Designing a minibinder for a bacterial RibD C-terminal domain protein

This site on a bacterial RibD C-terminal domain protein mixes exposed hydrophobic side chains with acidic and basic ones. A binder must cover the greasy parts without burying unpartnered charges or bringing like charges together. The starting minibinder has 65 residues, in two helices joined by a loop. All structures and changes in binding described here are predicted, not measured.

Target sequence: MKVILVAALSADGLLARDGDDFSMDWTSPEDVKLFVRVTKEAGVIIMGSRTFATTIAAGRRLPGRKMVVYTSKEHIEHERADATEFTSDAPAVVLERLAQEGYKSVALCGGAAVYDMFLQAGLVDEVYISVEPVLFGTGMTLARSGLDIRLKLLETEQLNENTCMMHYEVQR

Starting binder: MKKEKIKELEESFERNADKLLELYELIKKNEGDEYNEDLQDLLVDAAKLTIAKFFKEYEEIKKEQ

Folding the sequences together gives this model.
């Protein structure tokens, strides 16, 4: 099972401003296209319940993707209930279940708690980071203290005049 | 206070609408692109979410006062 983290960051490396869980009003449409590309290739989207409820990039109705939403409560009424799983299981348990269902890879699409949970478990294999042309100064970080994860650059792409993407492999 | 919260909600809606327009322009600029059907589906879903969020928040502000 290949686990791919995809995130948009400010130029100073933040997922969001202080007190703001949503990243859509400062991200570019080319970042949305990156999200669409990565999730289509993966076939499964894993995200937190806040991301699922509140962001354009949530992809709730994107065809051809299975959705896995981390929550302590289940939301039953969704248009894609048969393609959406709500869970509180440990990351390794979720990935094993998805592998048994025949999936080969998953895309982690946020928020910060979901990213941190999979990073702390040592389960992330690849990272896509887009860097948007904004500085927040303070805000929500991608990773928590206690991580020392080494990355190998596989590819970089200029997505538009002001936004660049880096694609990394996690080194073990 | 209520008027200020409604103004903030309207400004948030305008920012989200601007993002939808930027996505629409990208789709038009890249006609024939492999991902355009997915982007179009996302645009429709995002537009519905944006509208639903506006009405939900408006009702919440209305109930506070």
């Amino acid at each position: 099972m290949k686990v791919i983290l995809v995130a948009a960051l400010s130029a100073d490396g933040l997922l969001a401003r202080d007190g703001d869980d949503f990243s859509m009003d400062w991200t570019s449409p080319e970042d949305v296209k990156l999200f669409v590309r990565v999730t289509k290739e993966a076939g499964v989207i894993i995200m937190g319940s806040r991301t699922f409820a509140t962001t354009i990039a949530a992809g709730r109705r994107l065809p051809g993707r299975k959705m896995v939403v981390y929550t302590s409560k289940e939301h039953i009424e969704h248009e894609r209930a048969d393609a959406t799983e709500f869970t509180s299981d440990a990351p390794a348990v979720v990935l094993e279940r998805l592998a048994q269902e025949g999936y080969k890879s998953v895309a982690l699409c946020g928020g910060a708690a979901v990213y941190d949970m999979f990073l702390q478990a040592g389960l992330v294999d690849e990272v896509y980071i887009s860097v948007e042309p904004v500085l927040f100064g303070t805000g929500m970080t991608l990773a928590r203290s206690g991580l020392d994860i080494r990355l190998k650059l596989l590819e970089t792409e200029q997505l538009n005049e002001n936004t660049c993407m880096m694609h990394y492999e996690v080194q073990r | 206070m209520k008027k200020e919260k409604i103004k903030e909600l309207e400004e948030s809606f305008e920012r989200n609408a601007d993002k939808l327009l930027e996505l629409y322009e990208l789709i038009k600029k890249n006609e024939g692109d492999e991902y355009n059907e997915d982007l179009q589906d996302l645009l429709v879903d995002a537009a519905k979410l944006t509208i639903a969020k506006f009405f939900k928040e408006y009702e919440e502000i209305k109930k506070e006062q």

Every substitution is in the binder. Each trial is built on the running best, initially the starting design, and its substitutions are carried forward only if it improves on that design.

1. Q: Is the E22R, D33N, L39I variant predicted to retain, exceed or fall short of the running best's binding? A: It falls far short. The variant cannot be placed reliably, so its contacts are unknown. Originally, binder E22 rests on target P29, loop residue D33 pairs with target K33, and L39 in helix 2 covers target V32, K33 and V36. Losing the charge pair or altering the leucine's shape could each be costly.

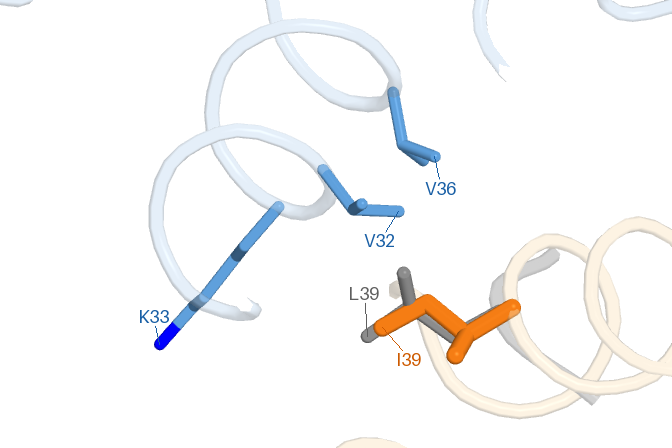
L39I beside target V32, K33 and V36, with the old side chain gray, the new one orange and target residues blue. Dashes in these pictures mark polar contacts in a single prediction; the text counts only contacts that most of the models share.

2. Q: Do E22L, L23Q and D33E leave predicted binding better or worse? A: Far worse, with no trustworthy bound structure. Binder L23 in helix 1 lies against target P29 and V32, a nonpolar surface that glutamine may suit poorly. D33E keeps the charge but lengthens its reach, while E22L removes an acid beside target P29. Their effects cannot be separated.

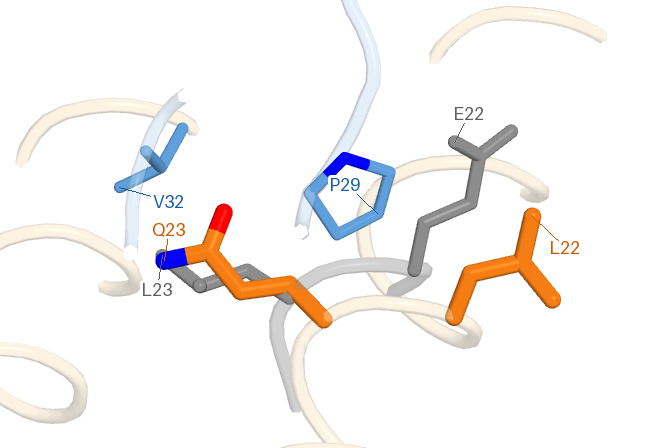
L23Q and E22L near target P29 and V32.

3. Q: How do K19Q, D33N and Y35H affect the computed thermodynamic favourability of binding? A: It drops sharply, and the binding arrangement is uncertain. In the running best, binder K19 touches target M24, D25 and W26 and hydrogen-bonds to the backbone of target T27. Binder Y35 covers target V36, R37 and K40. These contacts and the loop's salt bridge are all put at risk together.

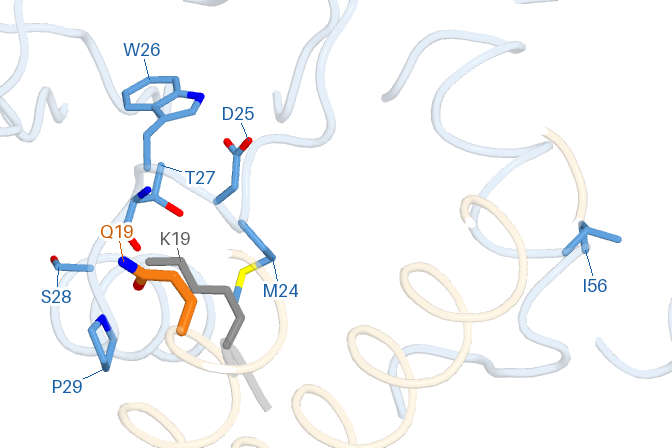
K19Q beside target M24 through P29 and I56.

4. Q: Claim: the L20I, D33N variant is predicted to bind better than the running best. Agree or disagree? A: Disagree; it binds worse in the model. Binder I20 reaches target M24, where leucine has no consistent contact, and binder A46 also meets that methionine. However, the neutral N33 only grazes target K33. The lost salt bridge plausibly outweighs the added nonpolar contact.

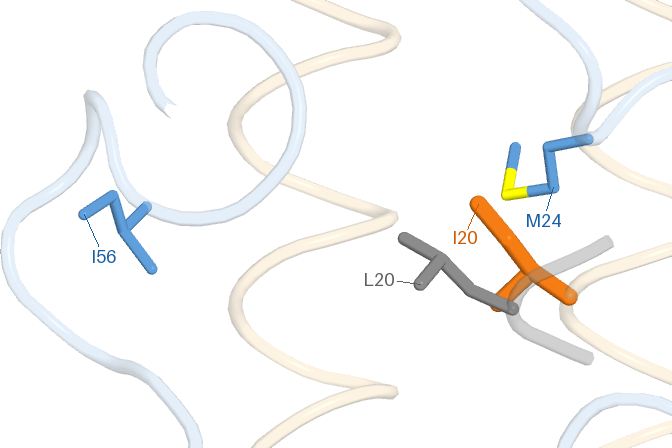
L20I with target M24 and I56.

5. Q: Does the R15N, L42Y, A46L variant retain, exceed or fall short of the running best's predicted binding? A: It falls short. In helix 2, binder Y42 adds target V32 and F35 to its contacts, and L46 trades target I56 for M24 and V32. In helix 1, N15 replaces a salt bridge to target D25 with a backbone hydrogen bond, and K19 loses target D25 and W26. The bulkier side chains may be displacing helix 1.

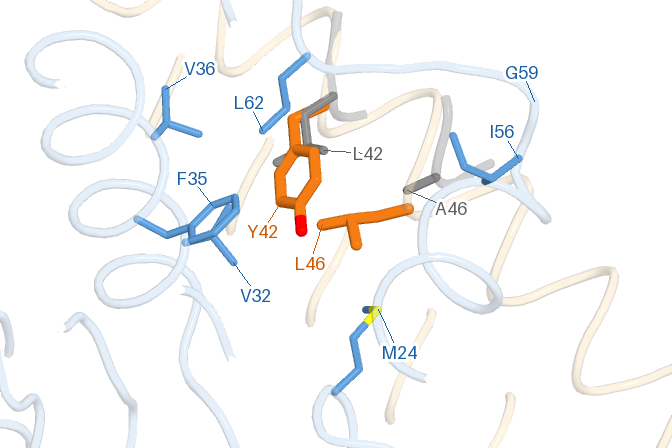
L42Y and A46L among target M24, V32, F35, V36 and L62.

6. Q: Is modelled binding better or worse with N16S, K19M and Y35D? A: Better, and this becomes the running best. Binder S16 gains contact with target M24. M19 gives up lysine's backbone hydrogen bond but lies along target M24, T27, S28 and P29, a stretch that may prefer an uncharged chain. At the start of helix 2, D35 forms salt bridges with target K33 and K40, although binder D38 loses its own to K40. Any of the three could contribute.

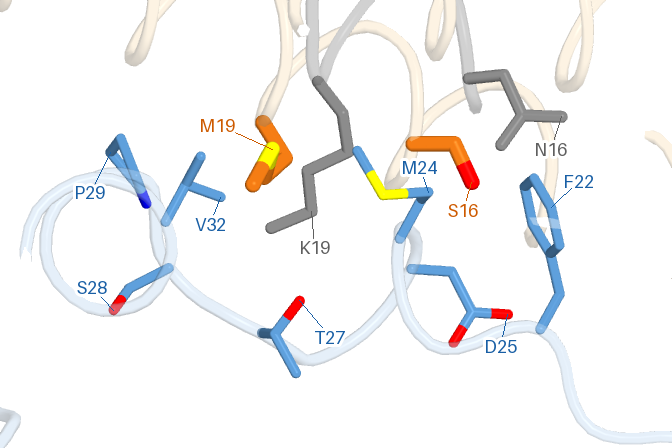
K19M and N16S beside target M24, D25, T27, S28 and P29.

7. Q: What happens to the predicted favourability of binding with R15K, L39Q and L49I? A: It falls steeply, and no dependable complex emerges. Binder R15 normally pairs with target D25, and L49 touches target T55. L39Q is a reasonable suspect, since it puts a polar amide where leucine covers target V32 and V36, but it is not tested alone.

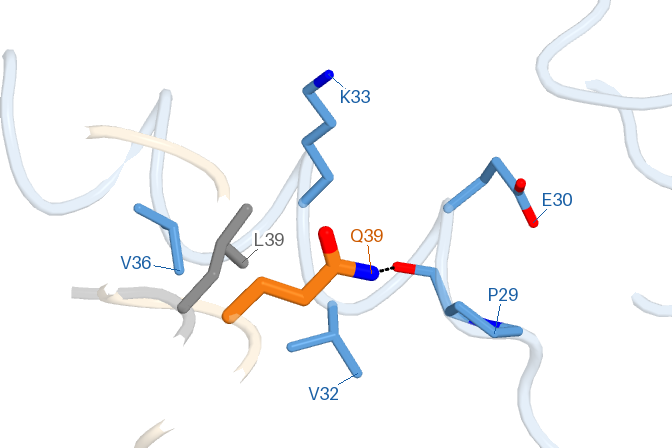
L39Q near target V32, K33 and V36.

8. Q: Claim: S12D, M19R and D33N improve predicted binding. Agree or disagree? A: Disagree; they weaken it. Binder S12 hydrogen-bonds to target D25, whereas D12 confronts it with a like charge, and binder R15 loses its salt bridge there too. R19 keeps only target M24 of methionine's contacts, and N33 no longer holds target K33. All three changes look chemically unfavourable.

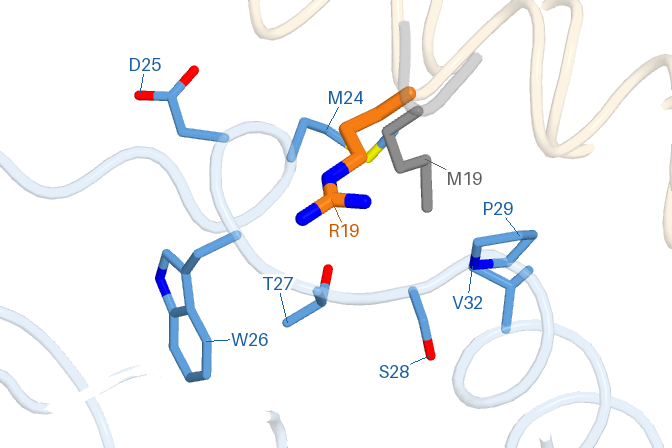
M19R beside target M24, T27, S28 and P29.

9. Q: With S16D, V44I and A46L, is computed binding above, below or level with the running best? A: Below it. Binder D16 hydrogen-bonds to the backbone of target M24 and D25, but brings its charge close to the latter's carboxylate. Binder I44, like valine, only brushes target R60. L46 adds target F22, while binder T50 loses that ring and L42 loses target L62. Repulsion, crowding or both may be responsible.

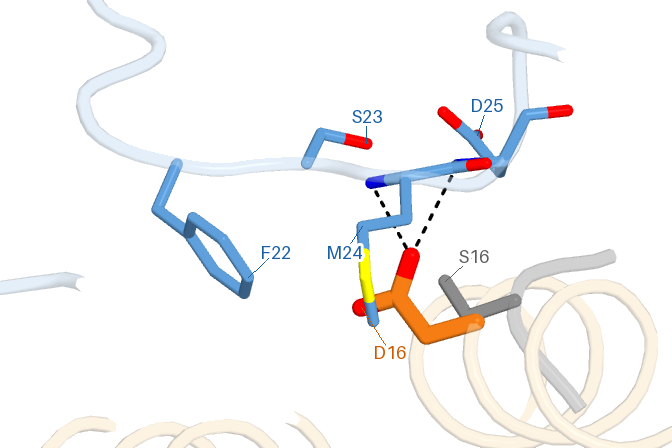
S16D beside target F22, S23, M24 and D25.

10. Q: Do R15K and E22D make predicted binding better or worse? A: Neither; it looks about equal, so the running best stays. Binder K15 still touches target D25 but lacks arginine's salt bridge. It also avoids the like charge of target R17, which may offset that loss. The shorter binder D22 keeps its contact with target P29.

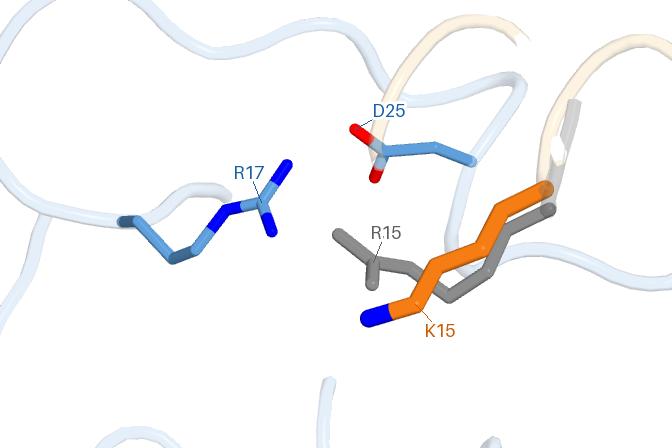
R15K with target R17 and D25.

11. Q: How is the modelled favourability of binding affected by E22D, A46G and K53Y? A: It goes up, and all three are carried forward. Binder D22 stays on target P29, G46 largely withdraws from target M24, and L42 gains target V32. Y53 replaces lysine against target F22, offering one aromatic ring to another. That is a plausible source of the gain, though glycine may also let the helix settle differently. Binder E57 now sits near the like charge of target D20.

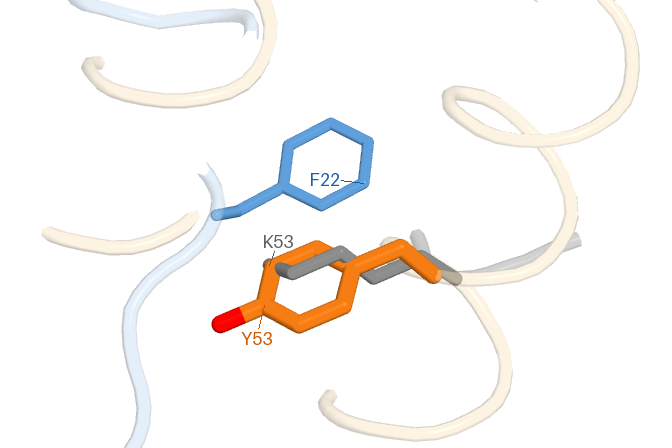
K53Y beside target F22.

12. Q: Claim: the L26M, D41I variant is a better binder in the predictions. Agree or disagree? A: Agree, and it becomes the running best. Binder M26 touches the same target P29, E30 and K33 as leucine. The clearer change is in helix 2, where D41 only skims target R60 but I41 lies against target R61 and L62, presumably burying more nonpolar surface. Binder D45 switches its salt bridge from target R60 to R61. Neither substitution is isolated.

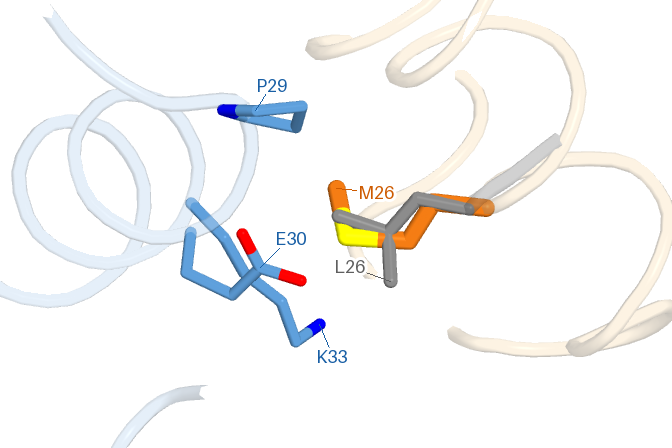
L26M beside target P29, E30 and K33.

13. Q: Is the D45A, E57Q variant expected to retain, exceed or fall short of the running best's binding? A: It roughly retains it and is not adopted. Binder A45 still touches target A58, but loses the hydrogen bond to its backbone and the salt bridge to target R61. Binder Q57 replaces repulsion from target D20 with a hydrogen bond. Loss and gain may cancel.

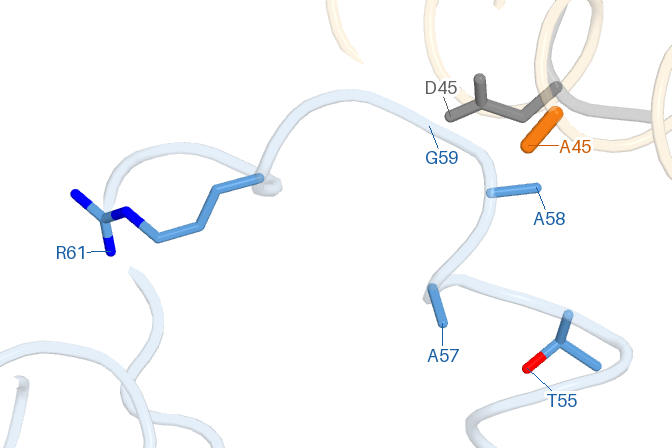
D45A near target A57, A58 and R61.

14. Q: Is predicted binding better or worse with D45A, E57Q and E60K? A: Neither; it is about level. Binder K60, near the end of helix 2, forms a new salt bridge to target D20, which Q57 now touches without a hydrogen bond. Binder A45 only grazes target T55, A58 and G59. Adding the lysine brings no evident advantage over the previous trial.

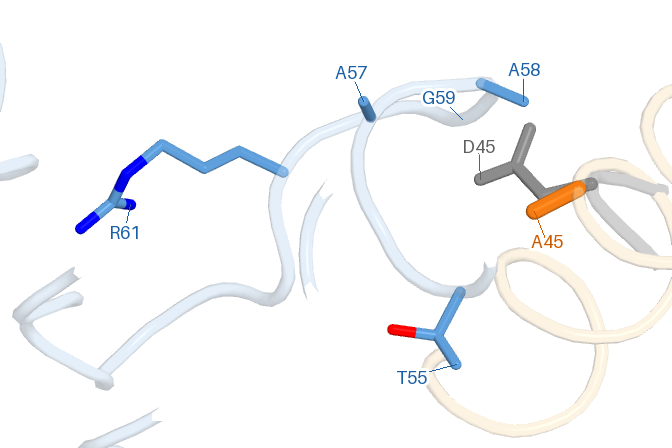
D45A with target T55, A57, A58, G59 and R61.

15. Q: How does the computed favourability of binding respond to E60K and K62L? A: It is essentially unaffected. Binder K60 again pairs with target D20, while position 62 makes no lasting contact as either lysine or leucine. A salt bridge at the edge of an interface may gain little over leaving both charges in water.

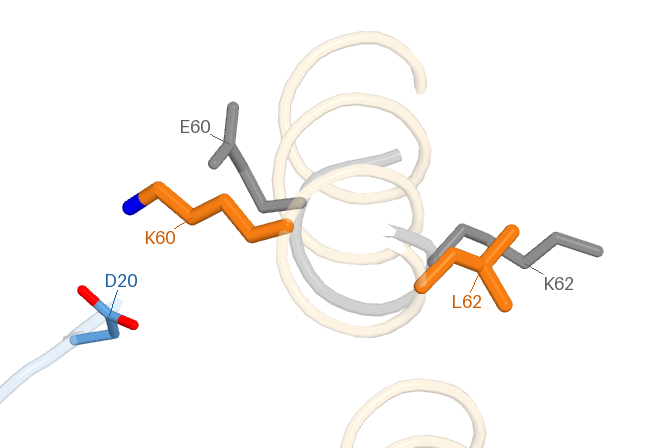
E60K and K62L, with target D20.

16. Q: Claim: R15Q, D38N and T50Q give a better predicted binder. Agree or disagree? A: Disagree; it is much worse, and its placement is unreliable. In the running best, binder R15 pairs with target D25, D38 pairs with target K40 and R65, and T50 touches target F22. Neutralising charged partners on both helices at once is a likely cost.

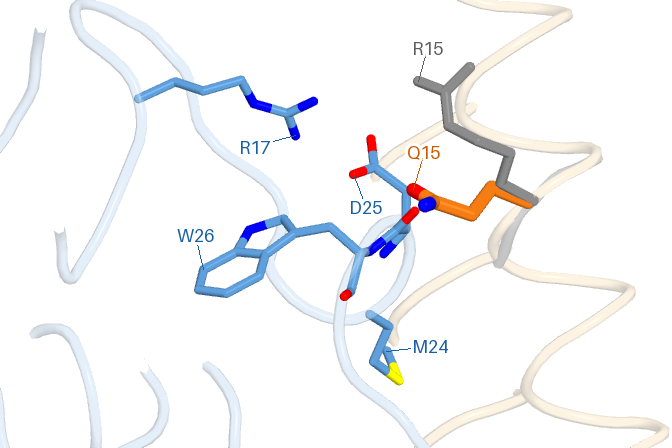
R15Q, laid onto the earlier design's pose, near target R17, M24, D25 and W26.

17. Q: Does the L23A, M26A, D35F variant match, exceed or fall short of the running best's modelled binding? A: It falls well short. Binder A23 scarcely reaches target P29, and A26 loses methionine's contacts with target P29, E30 and K33. Binder F35 rests on target V36 and R37 but cannot replace the salt bridges to target K33 and K40. The variant gives up both surface coverage and charge pairing.

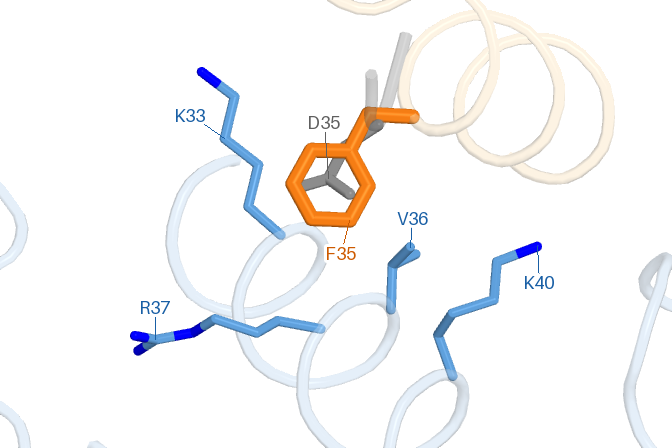
D35F beside target K33, V36, R37 and K40.

18. Q: Do D22Q, L42R and D45E leave predicted binding better or worse? A: Far worse, with no credible bound arrangement. Binder L42 sits among target V32, F35, A58 and L62, where arginine's charge would probably be costly to bury, especially with target R61 nearby. The changes at binder D22, beside target P29, and D45, paired with target R61, could also contribute.

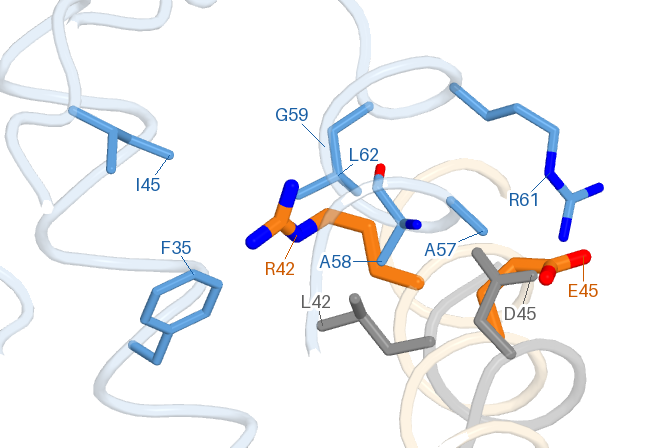
L42R and D45E, laid onto the earlier design's pose, near target F35, A58, R61 and L62.

19. Q: How do M19L, D33N and I41Q affect the predicted favourability of binding? A: It goes down a long way. Binder L19 keeps methionine's contacts and adds target T27, but Q41 loses target R61 and only skims L62. Both binder N33 and the unchanged D35 lose their salt bridges to target K33. Those losses seem likelier causes than the leucine.

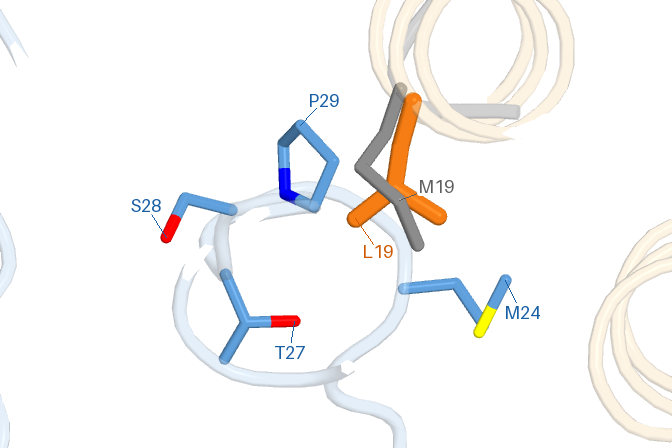
M19L beside target M24, T27, S28 and P29.

The best design overall comes from trial 12 and carries N16S, K19M, E22D, L26M, Y35D, D41I, A46G and K53Y. It is predicted to bind far better than the starting design, with a confidently modelled interface.

Final binder: MKKEKIKELEESFERSADMLLDLYEMIKKNEGDEDNEDLQILLVDGAKLTIAYFFKEYEEIKKEQ

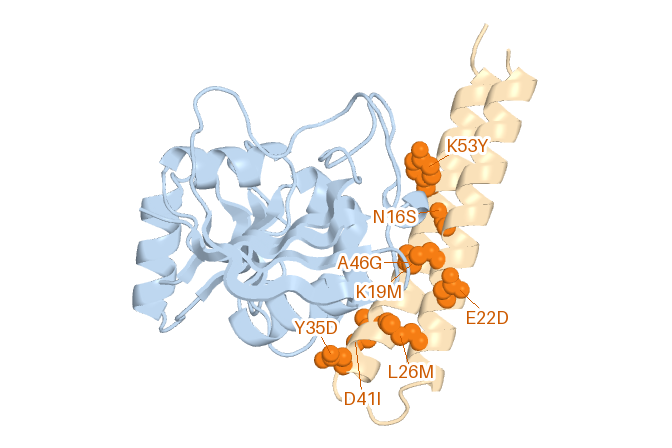
The final complex, with the target pale blue, the binder pale orange and the side chains that differ from the start as orange spheres.

Although the substitutions come in groups, the predictions favour a consistent pattern. Nonpolar binder side chains cover the middle of the site: M19, L23 and M26 around target P29, and L39, I41 and L42 across target V32, F35 and L62. Binder Y53 meets target F22, and position 46 stays small. Acids at binder positions 33, 35 and 38 answer target K33, K40 and R65, while S12, R15 and S16 surround target D25.

The predictions disfavour variants that put acids at binder positions 12 or 16, leucine at 46, or polar, charged or much smaller side chains in the nonpolar contacts. Every variant that replaces binder D33 fares worse, though always with other changes. Binder D45 appears more negotiable, and new polar contacts with target D20 bring no clear predicted gain.